Interviewer: What surface does this nanobody cover on its target, a SUEL-type lectin domain-containing protein from Poeciliinae?

The target sequence: SSPTIRSVVACEESMAGLVCAENEPITVISATYGRSDQTTCSNGIPDDQTKNTDCAMKTNLVVQRIRRCEGQFLCPVFVSSSVFGDPCVGTYKYLEVKYICECE

The starting nanobody: QVQLQESGGGSVQAGGSLRLSCVASGSIDNIYFYDWYRQAPGKQRELVAGIFKDDSTDYGDFVKGRFTISRDNAKNTVYLQMDSLKPEDTAVYYCAAHSVLREGEFAPYWGHGTQVTVSS

Structure prediction before any mutation:
């Protein structure tokens, strides 16, 4: 069967969770911390904090913390500029992770 | 529910050492990983160190080998050993625990913080 790419988005100061069924370990496809559109994580956020959509970062800790999810079935990640650094001060940011759940 | 109690903060001269402790109680079996954060006045909170279920660790870039996170599962305690302290390490240090409550439901828990002051 073909694996389905899953996506999780978690806003600044919240938890992201990668979830697969038991015996379907996580394989991470991509992870981006920042902002690439104006509508994701925008409810209740002032417009001047969502306008910069050219905001993306991969840091050592983004890579390390997200890659720890590889091979697990359940993987929480705390999303915050306090963990990842702040690529764009004044922009409300989020983490987007794409992954698959795949049997061996 | 998880409760976290930090201790071990205080004042020390530059070049000195301190060991912080964080005792966890409550639903501790649900904790997936622990972090230490710090926040200096007028600065944003920043990650100091994390320790995960498999005892692997990571550190903020500013640590540069000076601090070591560890834990004692028998005492439900996480430690931060801080060596070669510098005045810029002055901050309130917070313990955090990141729990899985049930499939798809996660919660962070925070301690109250302990002050570390490093004099030149």

Designer: It covers strands bearing target Met15, Leu74, Pro76 and Phe78, and helical stretches bearing Arg65, Arg68, Ser82 and Val83. All structures and outcomes here are computed, not measured.

Interviewer: Are the binder changes G50Q, T57S, Y59T and G104S likely to make it stickier?

Designer: No, likely far less sticky. In the starting design, our incumbent, the Thr57 backbone hydrogen-bonds to target Arg68, while the other changed positions only graze the target. The mutant has no reliable placement, so the cause is unclear.

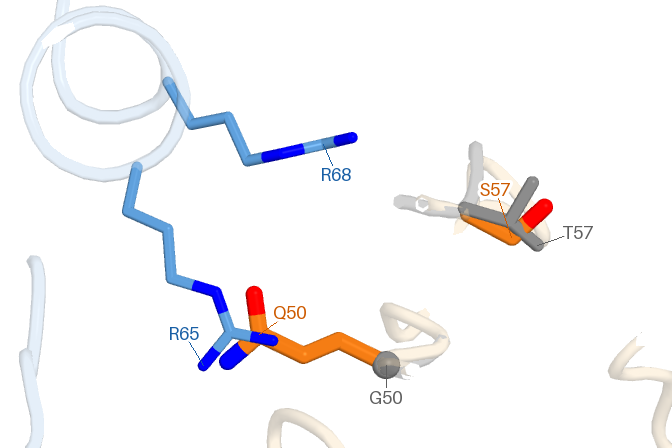
G50Q and T57S overlaid on the incumbent's pose, with old side chains gray, new ones orange, and target Arg65 and Arg68 blue. Each close-up shows one of several predicted models, with close polar atoms joined by dashes; only those that persist from model to model count as bonds in the text.

Interviewer: Would a mutant with Y32F, G50T, F52W and F106W outcompete the incumbent?

Designer: No, it is predicted to lose. Binder Trp106 reaches target Ala16, Val19 and Cys75 but leaves Leu74, and binder Thr50 hydrogen-bonds to target Arg65. However, binder Phe32 lacks tyrosine's hydrogen bond to target Gln72, and packing against target Leu61 disappears. The added bulk may shift how the binder sits.

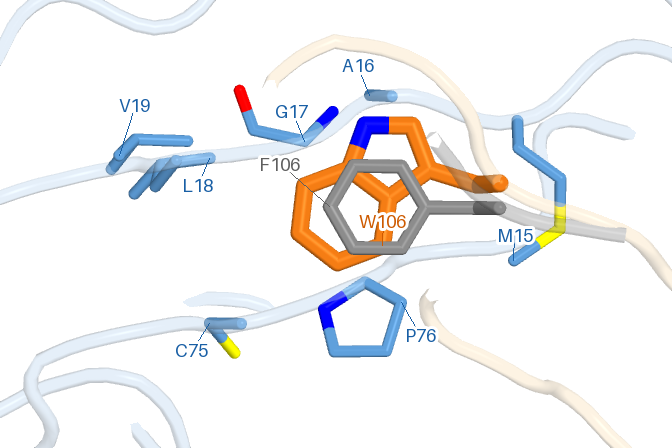
F106W with target Met15, Gly17, Val19 and Pro76.

Interviewer: Do F52Q and T57W disrupt association with the target?

Designer: Yes, severely, in the prediction. Binder Phe52 lies against target Arg65 and Arg68, whose flat charged groups suit an aromatic ring. No convincing complex emerges to show whether the polar glutamine or the bulky tryptophan is responsible.

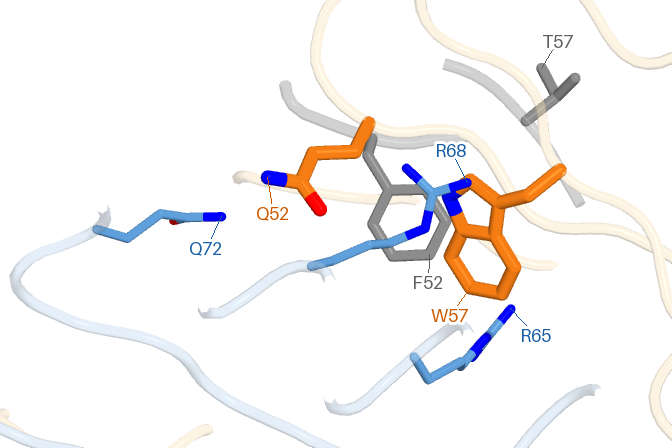
F52Q and T57W overlaid on the incumbent's pose, near target Arg65, Arg68 and Gln72.

Interviewer: Is the mutant with Y32F, S56E, D58T and G104L an upgrade or a downgrade?

Designer: A predicted downgrade. Binder Asp58 forms salt bridges with target Arg65 and Arg68; threonine hydrogen-bonds to Arg68 but cannot balance its charge. Binder positions 32 and 56 also lose hydrogen bonds. These losses may outweigh binder Leu104's new packing against target Val19.

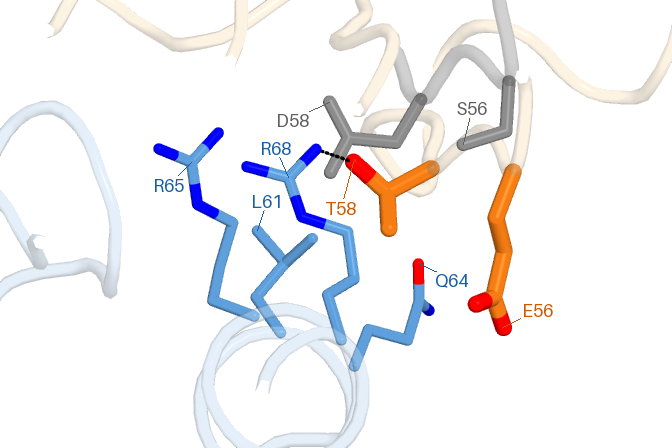
D58T and S56E with target Leu61, Gln64, Arg65 and Arg68.

Interviewer: Would F33Y, G50R, Y59L and V100H make binding weaker or stronger?

Designer: Far weaker, the prediction says, with no dependable pose. Binder Phe33 and Val100 normally rest on target Pro76 and Leu74. More polar replacements may suit that nonpolar surface poorly, and G50R puts positive charge near target Arg65.

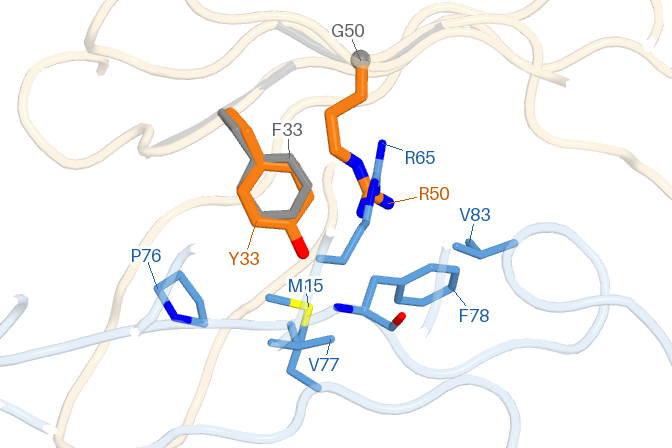
F33Y and G50R overlaid on the incumbent's pose, near target Arg65, Pro76 and Phe78.

Interviewer: What's the binding verdict on S56L, D58N, V100L and F106V?

Designer: Unfavorable: much weaker predicted binding. The mutant removes binder Asp58's charge and shrinks binder Phe106, whose ring spans target Met15, Gly17, Leu74 and Pro76. Either could matter, but its placement is too uncertain to tell.

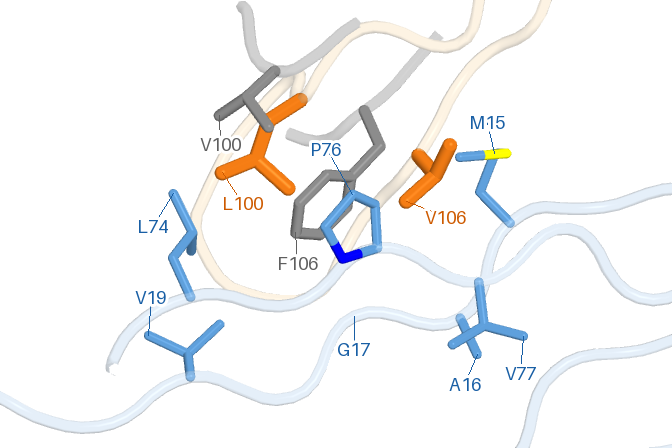
F106V and V100L overlaid on the incumbent's pose, near target Met15, Gly17, Leu74 and Pro76.

Interviewer: Are S56G, D58Y, H98F and P108I likely to make the binder stickier?

Designer: No, it is expected to be far less sticky. In the incumbent, His98 and Pro108 meet target Met15, while binder Ser56 and Asp58 hold target Arg68. Losing the acid is again a suspect, though no trustworthy pose confirms it.

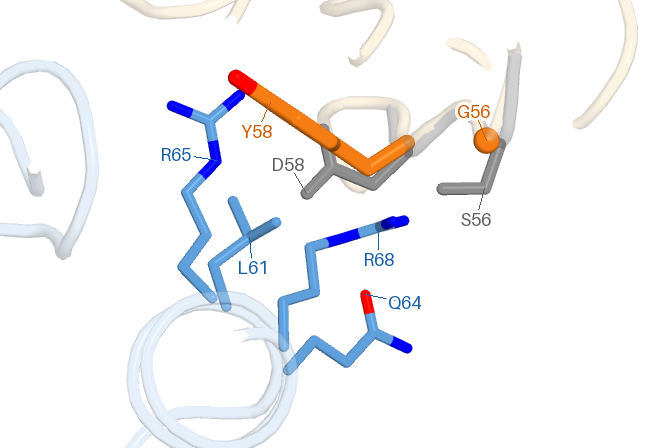
D58Y and S56G overlaid on the incumbent's pose, near target Leu61, Arg65 and Arg68.

Interviewer: Would a mutant with E103P and G104L outcompete the incumbent?

Designer: Yes, it is predicted to, and both changes carry forward. Binder Leu104 packs against target Val19, which glycine only brushes, although some packing on target Arg65 and Met15 fades elsewhere. Binder position 103 makes no lasting contact before or after, but proline may stiffen CDR3. Neither change can take sole credit.

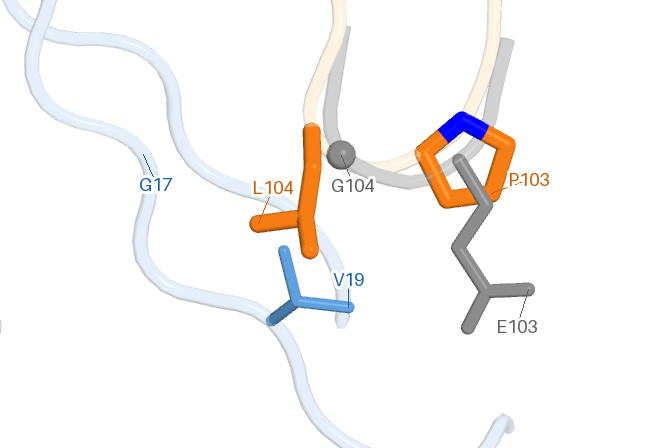
G104L and E103P with target Gly17 and Val19.

Interviewer: Do G50T and L104F disrupt association?

Designer: Yes, modelled association is badly disrupted. Binder Gly50 sits near target Arg65, and binder Leu104 against target Val19. Larger residues might crowd either spot, but there is no credible pose to check.

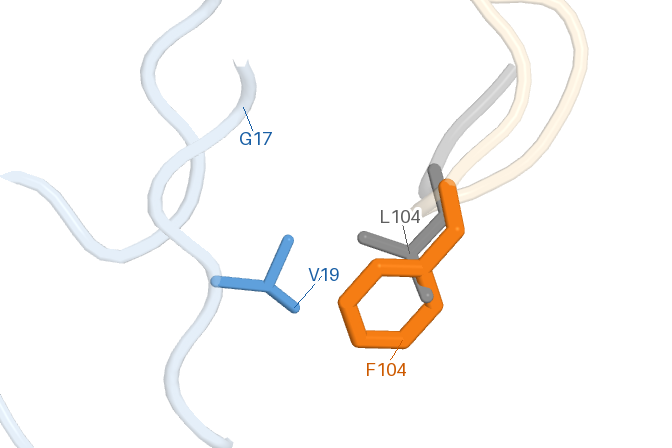
L104F with target Gly17 and Val19.

Interviewer: Is T57D with Y59G an upgrade or a downgrade?

Designer: A large predicted downgrade, without a settled pose. Binder Thr57 and Tyr59 only skim target Arg68 and Leu61 in the incumbent, so contacts don't explain it.

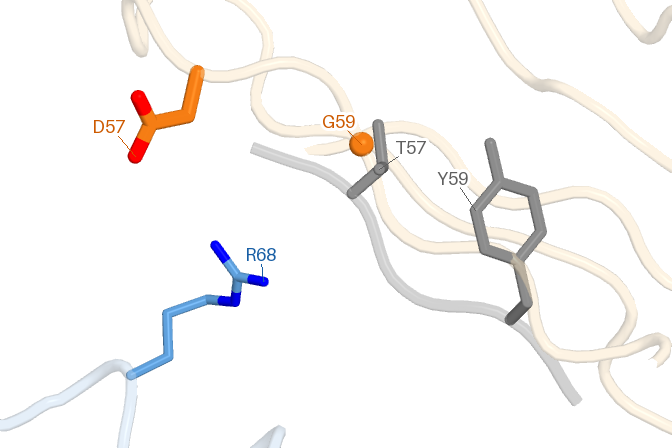
Y59G and T57D overlaid on the incumbent's pose, near target Arg68.

Interviewer: Would a mutant with G50R and Y59D bind weaker or stronger?

Designer: Much weaker is the expectation, and its placement is unresolved. Neither original residue makes much contact, but an arginine at binder position 50 could crowd or repel target Arg65.

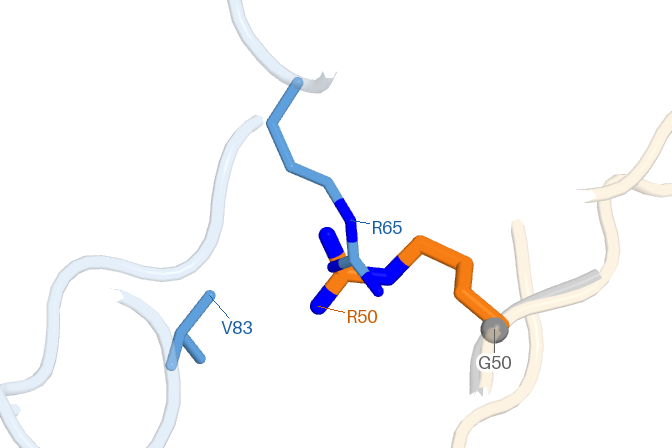
G50R overlaid on the incumbent's pose, near target Arg65 and Val83.

Interviewer: What's the verdict on F33L, D35N, F52P and S56E?

Designer: Unfavorable: far weaker computed binding, with no clear pose. Neutralizing binder Asp35 removes the charge that pairs with target Arg65. The binder also gives up rings that lie on target Pro76 and the arginines, and proline may distort CDR2.

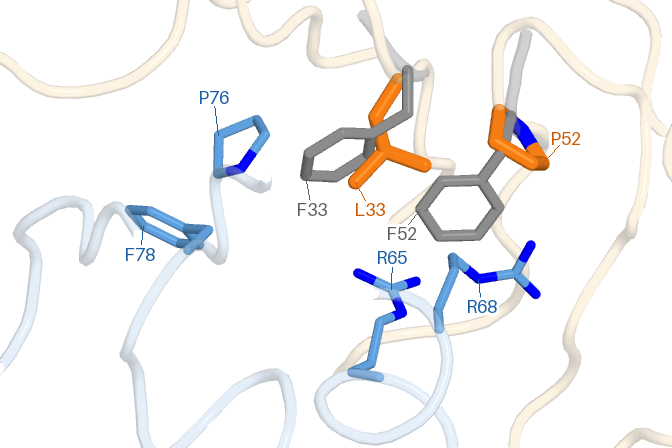
F33L and F52P overlaid on the incumbent's pose, near target Arg65, Arg68, Pro76 and Phe78.

Interviewer: Are F52L, S56V, H98I and P108L likely to make the binder stickier?

Designer: Yes, stickier by prediction, making this the incumbent. Binder Ile98 keeps target Met15 and trades Phe78 for Pro76, while binder Leu108 takes up target Phe78. Aliphatic side chains plausibly suit this greasy patch. Binder Leu52 retains target Arg68 but leaves Arg65. Binder Val56 loses serine's hydrogen bond to target Arg68, while binder Asp54 gains one to target Gln72. The credit belongs to the set.

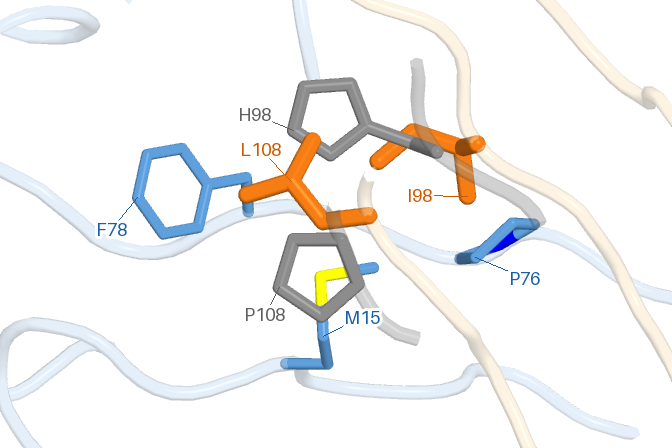
H98I and P108L with target Met15, Pro76 and Phe78.

Interviewer: Would a mutant with D29S and D54S outcompete the incumbent?

Designer: Plausibly not; they are modelled as evenly matched, so the incumbent stays. Binder position 29 has no stable contact either way. Binder Ser54 drops the hydrogen bond to target Gln72, suggesting that bond contributes little.

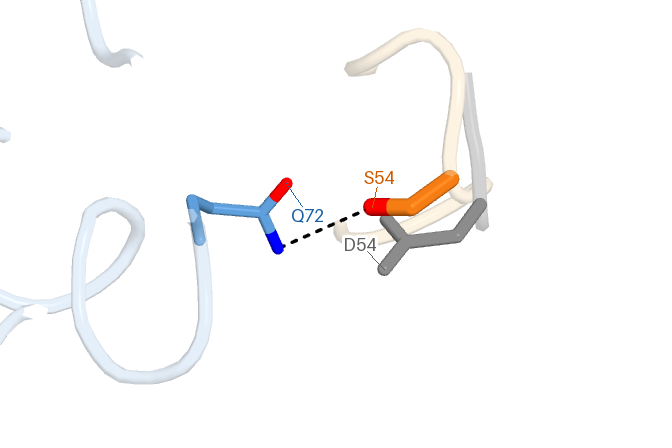
D54S with target Gln72.

Interviewer: Do Y32F, V100A, P103I and F106I disrupt association?

Designer: Yes, predicted association suffers. Binder Ile106 keeps target Met15 and Pro76 but loses Gly17 and Leu74, which binder Ile103 picks up. Binder Ala100 leaves target Leu74 for Pro76, binder Leu104 leaves target Val19, and Y32F removes hydrogen bonds. Smaller side chains may cover these strands less snugly.

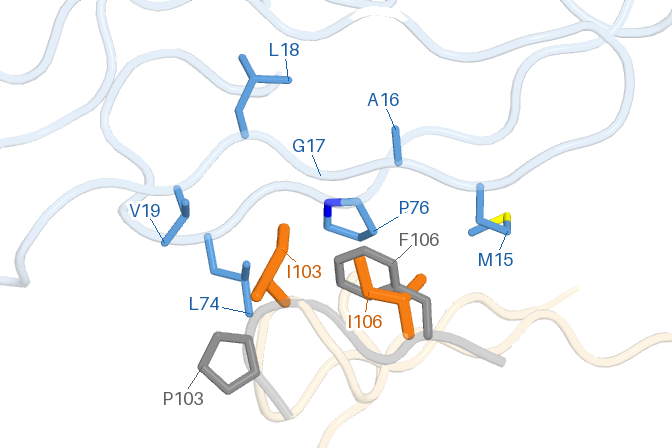
F106I and P103I with target Met15, Gly17, Leu74 and Pro76.

Interviewer: Is Y32F with Y59L an upgrade or a downgrade?

Designer: A predicted upgrade, and the new incumbent. Binder Phe32 gives up hydrogen bonds to target Gln72 and the Leu74 backbone, but packs against Gln72 and Pro76. Binder Leu59 loses tyrosine's faint contacts. Elsewhere, binder Asp35 switches its salt bridge from target Arg65 to Arg68, and binder Trp110 regains target Phe78. The benefit may come from this resettling. Y32F also appears in losing mutants, so its companions matter.

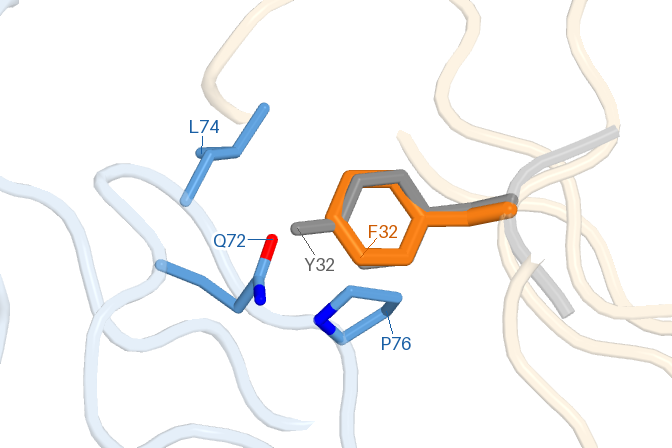
Y32F with target Gln72, Leu74 and Pro76.

Interviewer: Would F33I, G50H, L104F and L108I make binding weaker or stronger?

Designer: Weaker, as modelled. Binder Phe33 touches target Arg68, Cys75 and Pro76, whereas isoleucine reaches only Pro76. Binder His50 hydrogen-bonds to target Arg68, but binder Asp35 loses its salt bridge there, possibly a poor exchange. The CDR3 replacements keep target Val19 and Phe78 covered.

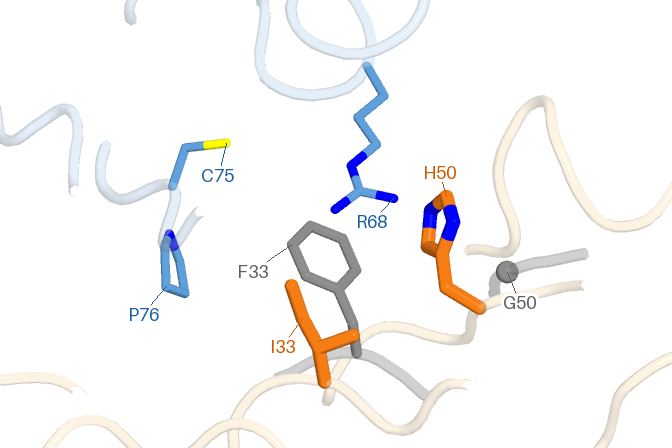
F33I and G50H with target Arg68, Cys75 and Pro76.

Interviewer: What's the verdict on L59Y and L104G?

Designer: Unfavorable: weaker predicted binding. Binder Gly104 scarcely reaches target Val19, and the restored binder Tyr59 only grazes target Leu61. Contacts with target Arg65 return, but binder Trp110 leaves target Phe78. This supports the leucines as a pair without separating them.

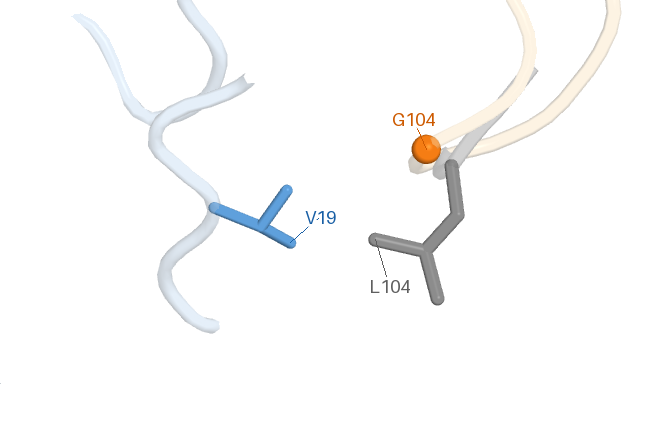
L104G with target Val19.

Interviewer: Which design comes out best overall?

Designer: The one carrying Y32F, F52L, S56V, Y59L, H98I, E103P, G104L and P108L. It is predicted to bind far better than the start, with a confidently modelled interface.

Its sequence: QVQLQESGGGSVQAGGSLRLSCVASGSIDNIFFYDWYRQAPGKQRELVAGILKDDVTDLGDFVKGRFTISRDNAKNTVYLQMDSLKPEDTAVYYCAAISVLRPLEFALYWGHGTQVTVSS

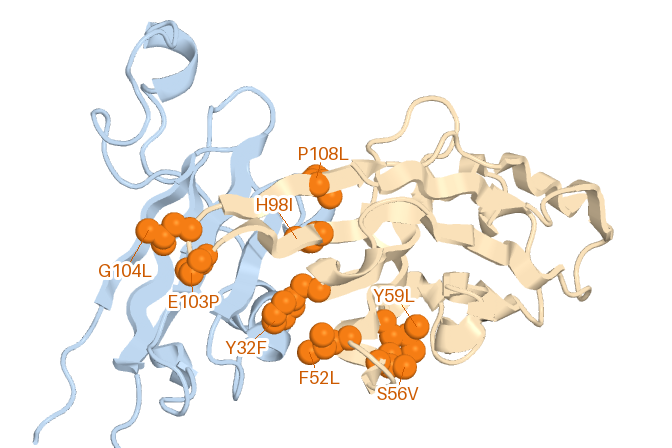
The final complex, with the target pale blue, the binder pale orange, and side chains that differ from the start as orange spheres.

Interviewer: So what does this target want from a binder?

Designer: The predictions favor nonpolar cover over the strands. Binder Phe32, Phe33, Ile98, Val100 and Phe106 gather around target Pro76, with the last also spanning target Met15, Gly17 and Leu74. Binder Leu104 meets target Val19, and binder Leu108 and Trp110 meet target Phe78.

At the helices, they favor aspartates at binder positions 35 and 58 facing target Arg65 and Arg68, with the binder's framework Tyr37 and Leu47 holding target Ser82.

They disfavor neutralizing those acids, replacing binder Phe33 or Phe106, or adding a side chain at binder Gly50. Every mutant doing so fares worse, although each carries other changes too, so these cautions remain inferences.